How can a small protein grip a helical surface where nonpolar side chains lie close beside charged ones? It has to cover the greasy parts with a matching shape, without stripping water from a charge that then finds no partner. That is the problem posed by this site on a DNA-directed RNA polymerase sigma-70 factor from Micromonosporaceae.

The target sequence, which may be one domain of the protein, is: MEDVTVDPRRNLAEMDDCDLVAAFDGDPEAVEEFYRRHVRGLTRYVTRVVGDGHDAADLVAAAFLAALESAAGFDPSRGEPVAWLYGIAANLIAGRNRRSGIESRALRRLWGRRPAAPDDYGRVDEQVDARRRGGGPLAELSALPPAEREVVALIVLDDLTVTEAAGVLGIRPATARMRLARARDRFTNRPQEG

The starting design is a 91-residue minibinder: GPKLTKKERKQGKKDTARAWELLGRAVELHYLLVIDPEGLSEEDLREIEEELERIEEEIDAIIARNPRPSALFALVTAMVRFLLEAARPLL

This is the structural model for those sequences.
Amino acid sequence: MEDVTVDPRRNLAEMDDCDLVAAFDGDPEAVEEFYRRHVRGLTRYVTRVVGDGHDAADLVAAAFLAALESAAGFDPSRGEPVAWLYGIAANLIAGRNRRSGIESRALRRLWGRRPAAPDDYGRVDEQVDARRRGGGPLAELSALPPAEREVVALIVLDDLTVTEAAGVLGIRPATARMRLARARDRFTNRPQEG
Amino acid sequence: GPKLTKKERKQGKKDTARAWELLGRAVELHYLLVIDPEGLSEEDLREIEEELERIEEEIDAIIARNPRPSALFALVTAMVRFLLEAARPLL
């Protein structure tokens, strides 16, 4: 027997990302759901890419605020929402690398000043090294050719679909599928332990 | 439901401004736990934990007072809660 009681969280779980982004202006819970779906994956991606782990939290926040600010201009025919979000983050990373201590334009527009954030200590290597020393999926990723590694990392560590990963990387979905299949073949053809 | 009264609009503006302050403070506390733990005394750690608890209580109250949040408000409060969750294992 179906439950006829409407649960907003149940309805949000059935919405795909395109539906969520289209609803940002009229449904604040859509914004919260989009954030919940993607904050962990985006944090892992930004942390992996930036040379300063402190800035990762700041850049992730800036990316979601910029996504909220620009959501009305999102065109689903041009790509997946998560690829659009990661593209915003990549642009913020690139802008920060060119300019020291740069505050996102979106943050300034939304609240007039950047949230107070710690100074950059330049110690990203410690965070990356800790993840590598932990073993597991990160160690296996380092064994892949670079082109396969970037696809696998986005899918496995950042929880993206193949289509979304292709969008982030600017490659065709067929190319991303081929790279994923090659990576899987490498693991399948390895000798099994115990 | 009914439109917001003038009193509710004024409280909502105060709550929005406060949520931004709490976000900034949560970012700072999380940073202190991650970047310079050796510079933190046991008293510093206790004070950080206590402040994170106060932020959690305050953000929960702010969320409860605003059942129809703006998109920006919903995003900011979600960010505060995420940082609180990220900070807990570091204590």

Every structure and binding outcome here comes from computation, with nothing measured in the laboratory. Each step mutates the baseline, meaning the best design so far, and is compared with it.

At the start, binder helix 3 supplies most of the interface, lying across target residues that include Tyr35, Phe64, Leu65 and Leu68. Binder helix 1 adds Trp20, against target Leu65, and Tyr31, against target His54.

The first step is Met79Phe, in helix 3, where the methionine rests against target Tyr35, Ala61 and Leu65. Predicted binding is greatly reduced, and the variant has no reliable placement on the target. Both residues are nonpolar, but methionine can bend to fit between its neighbours, which a rigid ring probably cannot do here.

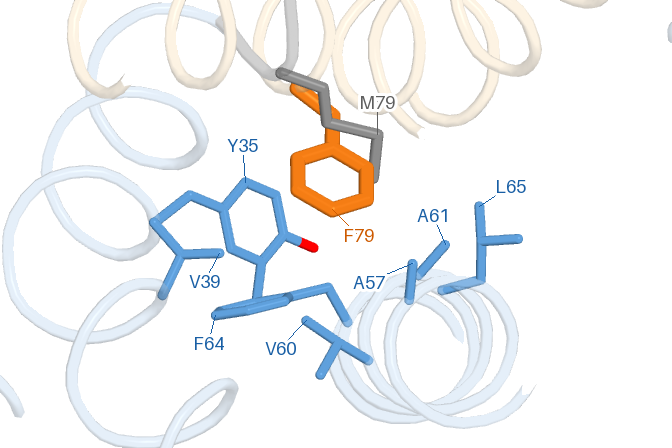
Met79Phe near target Tyr35, Ala61 and Leu65, with the old side chain gray, the new one orange and target residues blue. The close-ups each come from a single predicted structure, whose polar contacts are dashed; the text follows the consensus of the predictions, so the two can differ.

Glu28Lys reverses a charge on helix 1, at a glutamate with no consistent target contact. The result is a large reduction in predicted binding, with the pose left uncertain. Direct contacts do not explain this, though altered electrostatics within the binder or between the proteins might.

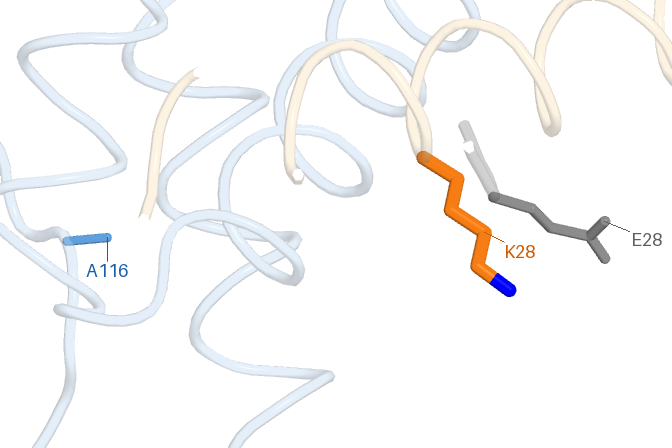
Glu28Lys, shown with target Ala116.

Next comes Phe82Leu, at a helix 3 ring that meets target Tyr35, Val39 and Arg40. Predicted binding is sharply reduced, and no dependable complex emerges. Leucine keeps the nonpolar character but may lack the reach and flat face needed to span these three residues.

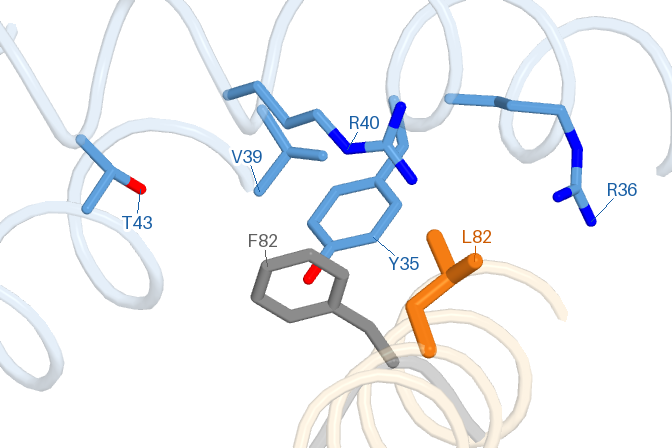
Phe82Leu beside target Tyr35, Val39 and Arg40.

Ala78His puts a polar ring where a methyl group touches target Glu32 and Tyr35. This reduces predicted binding. New contacts cannot be assigned with confidence, but a plausible reading is that the helix lies too close to the target to admit histidine.

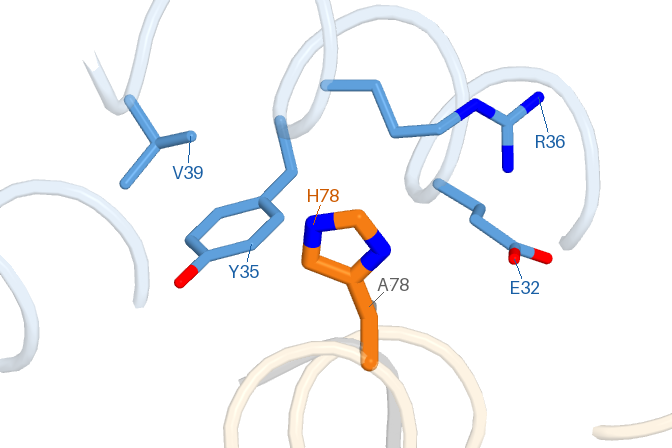
Ala78His laid onto the baseline pose, near target Glu32, Tyr35 and Arg36.

Leu75Val shortens a helix 3 side chain that nestles among target Val31, Tyr35, Phe64, Leu65 and Leu68. Predicted binding is much reduced, and the binder's position becomes unclear. Valine probably reaches less far into this hydrophobic pocket, and its branch next to the backbone is also less favorable in a helix.

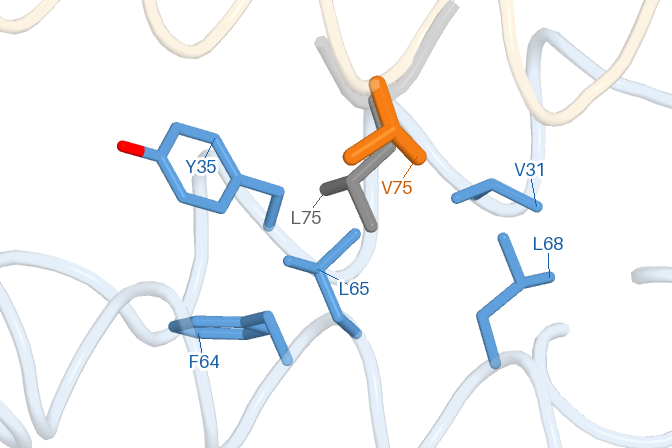
Leu75Val laid onto the baseline pose, among target Val31, Tyr35, Phe64, Leu65 and Leu68.

The following step pairs Tyr31Val with Ala71Phe. In the baseline, the tyrosine lies against target His54 and the alanine against target Leu68. Together the mutations reduce predicted binding and leave no trustworthy pose. Loss of the ring at position 31 or crowding at position 71 could be responsible, and this step cannot separate them.

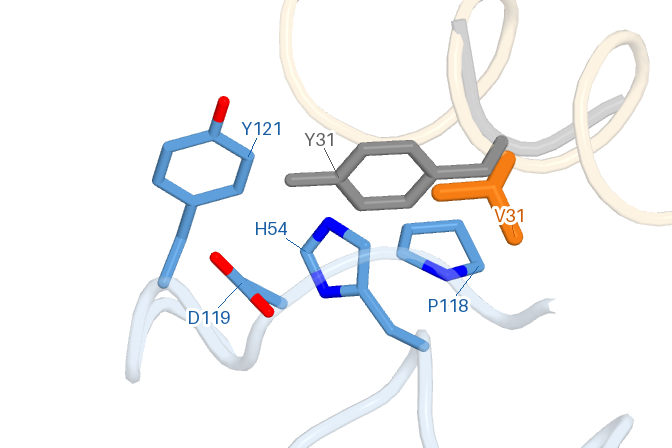
Tyr31Val laid onto the baseline pose, with target His54, Pro118 and Tyr121.

Ala78Phe returns to the alanine beside target Glu32 and Tyr35, this time with a nonpolar ring. Predicted binding is reduced, and the docking is unresolved. Since a polar and a nonpolar ring both fare worse than alanine, size is the likelier shared cause.

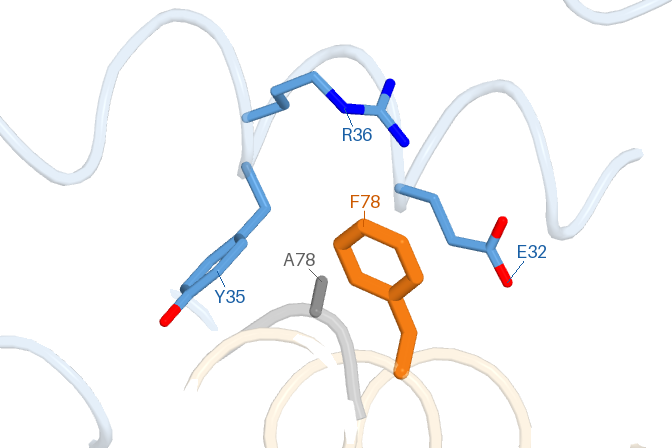
Ala78Phe next to target Glu32, Tyr35 and Arg36.

With Leu75Phe, a larger side chain replaces the leucine in the pocket around target Phe64. A steep reduction in predicted binding follows, without a credible bound arrangement. The pocket has aromatic residues in its walls, but it may have no room for another ring.

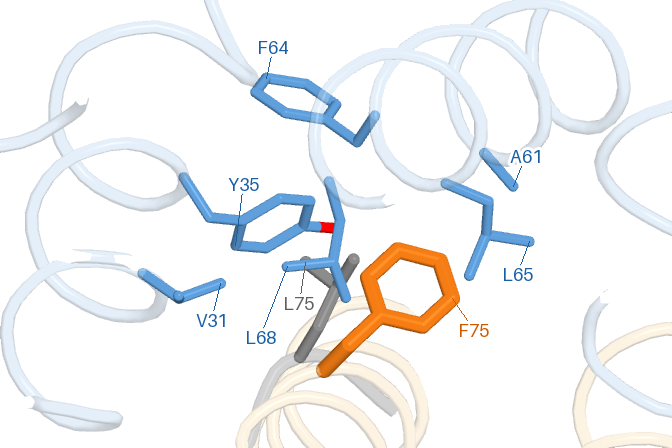
Leu75Phe laid onto the baseline pose, near target Tyr35, Phe64 and Leu68.

Leu75Ile keeps the volume of the leucine that touches target Val31, Phe64 and their neighbours, and moves only its branch point. Predicted binding is strongly reduced, with no well-defined pose. Because the two residues are isomers, this suggests that shape matters here beyond size and hydrophobicity.

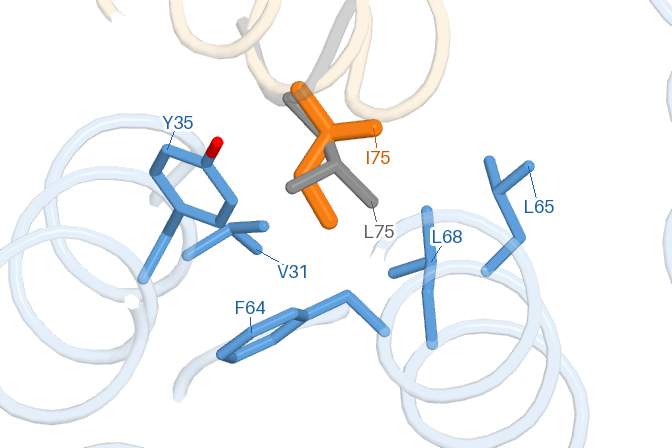
Leu75Ile laid onto the baseline pose, near target Val31, Phe64 and Leu65.

Tyr31Phe and Leu75Phe are then made together, removing the hydroxyl from the ring beside target His54 and enlarging the leucine in the Phe64 pocket. The pair greatly reduces predicted binding, and the complex cannot be modelled reliably. Leu75Phe alone already causes a large loss, so little can be concluded about the hydroxyl.

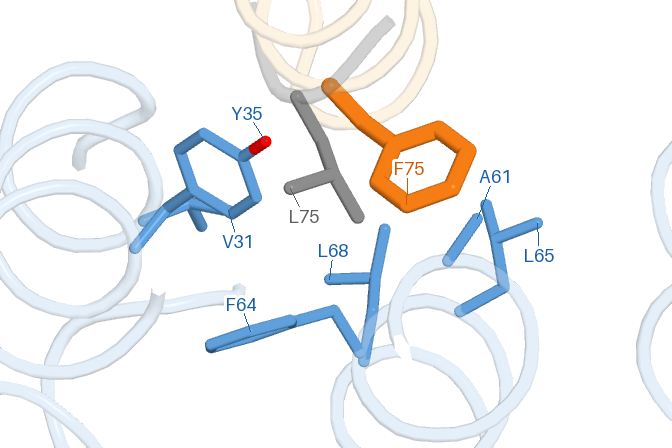
Leu75Phe from the double mutant, laid onto the baseline pose near target Tyr35, Phe64 and Leu68.

Leu75Ala trims the same leucine, seated between target Val31, Tyr35, Phe64, Leu65 and Leu68, to a methyl group. Predicted binding is heavily reduced and the placement is uncertain, probably because alanine would leave the pocket mostly empty. Smaller, larger and differently branched residues all fall well short, which points to a close steric match with leucine. The starting design is still the baseline.

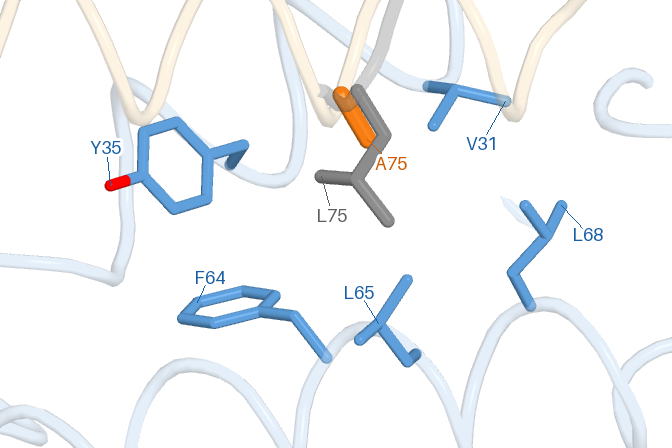
Leu75Ala laid onto the baseline pose, near target Val31, Tyr35 and Leu68.

Ser70Asn alters the binder loop just before helix 3, where the serine only grazes target Pro28. Predicted binding is greatly improved. The asparagine makes equally faint contact with Pro28, but the binder shifts on the target, and its Val27, in helix 1, now meets target Asp58. The local contacts do not account for the gain. Asparagine may favor a loop conformation that seats the helices better. This variant becomes the baseline.

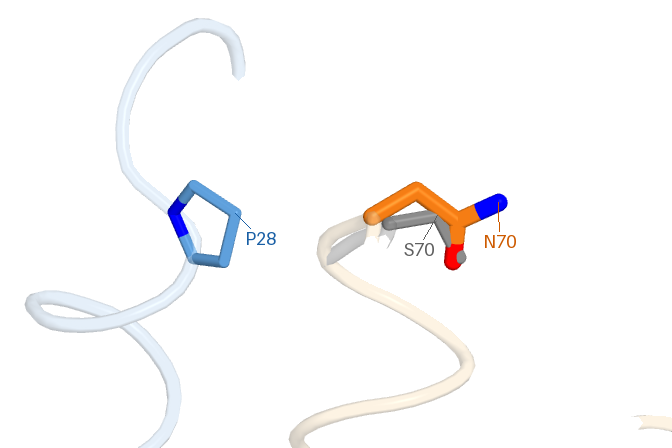
Ser70Asn near target Pro28, with the old binder laid onto the new pose.

The next step combines Gly24Asn in helix 1 with Leu83Tyr in helix 3. The glycine has no persistent target contact, and the leucine just brushes target Ala57. This combination improves predicted binding. Asn24 still has no regular partner, and Tyr83 remains at the fringe of Ala57. The pose moves again: binder Tyr31 gains target Gly53, while binder Val27, Leu72 and Met79 lose target Asp58, Leu68 and Leu65, respectively. Replacing a flexible glycine might steady helix 1, or the tyrosine might nudge the binder over, but the contacts give no clear answer and neither mutation can be credited alone. Both are carried forward.

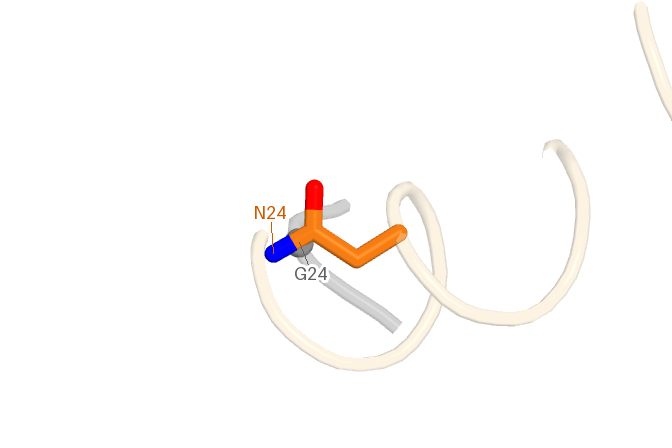
Gly24Asn, with no target residue close enough to be drawn.

Leu23Arg places a positive charge on helix 1, at a leucine that makes no stable contact with the target. The outcome is improved predicted binding. Arg23 forms a salt bridge with target Asp58 and a hydrogen bond to the backbone of target Ala57. Arginine is long and ends in a group that can donate several hydrogen bonds, so it probably helps by engaging polar partners that leucine cannot use. The mutation joins the baseline.

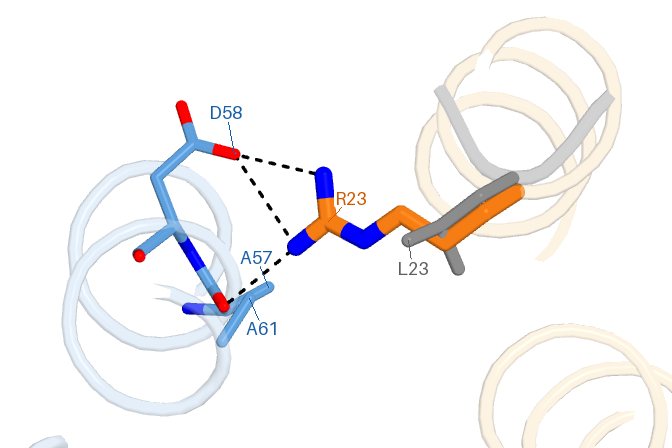
Leu23Arg beside target Ala57, Asp58 and Ala61.

Ala71Asp places a negative charge at the start of helix 3, where the alanine sits against target Leu68. Predicted binding is reduced by a wide margin, and no convincing pose remains. Aspartate often suits the beginning of a helix, but here its carboxylate would likely have to shed water against a nonpolar side chain. The baseline keeps its alanine.

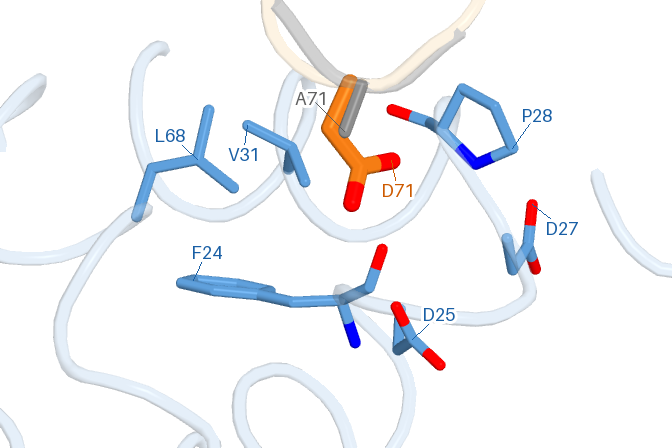
Ala71Asp laid onto the baseline pose, near target Phe24, Asp27, Pro28 and Leu68.

The best design overall carries Leu23Arg, Gly24Asn, Ser70Asn and Leu83Tyr. Its predicted binding is greatly improved over the start, and its interface is modelled with confidence.

Its sequence is: GPKLTKKERKQGKKDTARAWELRNRAVELHYLLVIDPEGLSEEDLREIEEELERIEEEIDAIIARNPRPNALFALVTAMVRFYLEAARPLL

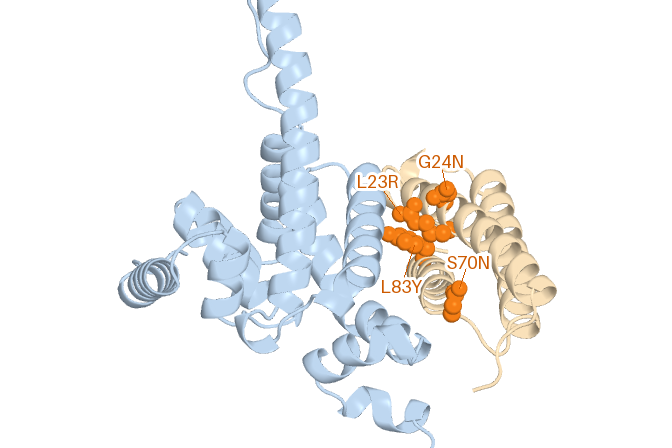
The whole final complex, with the target pale blue, the binder pale orange and the side chains that differ from the start as orange spheres.

For this target, the predictions favor a closely fitted nonpolar face on binder helix 3. At its centre is a leucine at position 75, in the pocket formed by target Val31, Tyr35, Phe64, Leu65 and Leu68. A flexible methionine at 79 lies against target Tyr35 and Ala61, and an aromatic ring at 82 spans target Tyr35, Val39 and Arg40. Small alanines at 71 and 78 meet target Leu68 and Tyr35, while binder Ala74, which is not varied, covers target Pro28.

On helix 1, the predictions favor an arginine at 23 to pair with target Asp58 and the backbone of Ala57. Around it, binder Trp20 rests on target Ala61 and Leu65, binder Val27 on target Ala57, and binder Tyr31 on target Gly53 and His54, although none of these three is tested alone. Asparagine in the loop at 70 is also favored, as is the binder pair Asn24 and Tyr83, despite little direct contact.

The changes that the predictions disfavor are rings at binder positions 78 and 79, a smaller aliphatic residue at 82, resizing or rebranching Leu75, a carboxylate at 71 and charge reversal at 28. The best predicted binding comes from keeping the side chains of the nonpolar centre and adjusting the residues around it.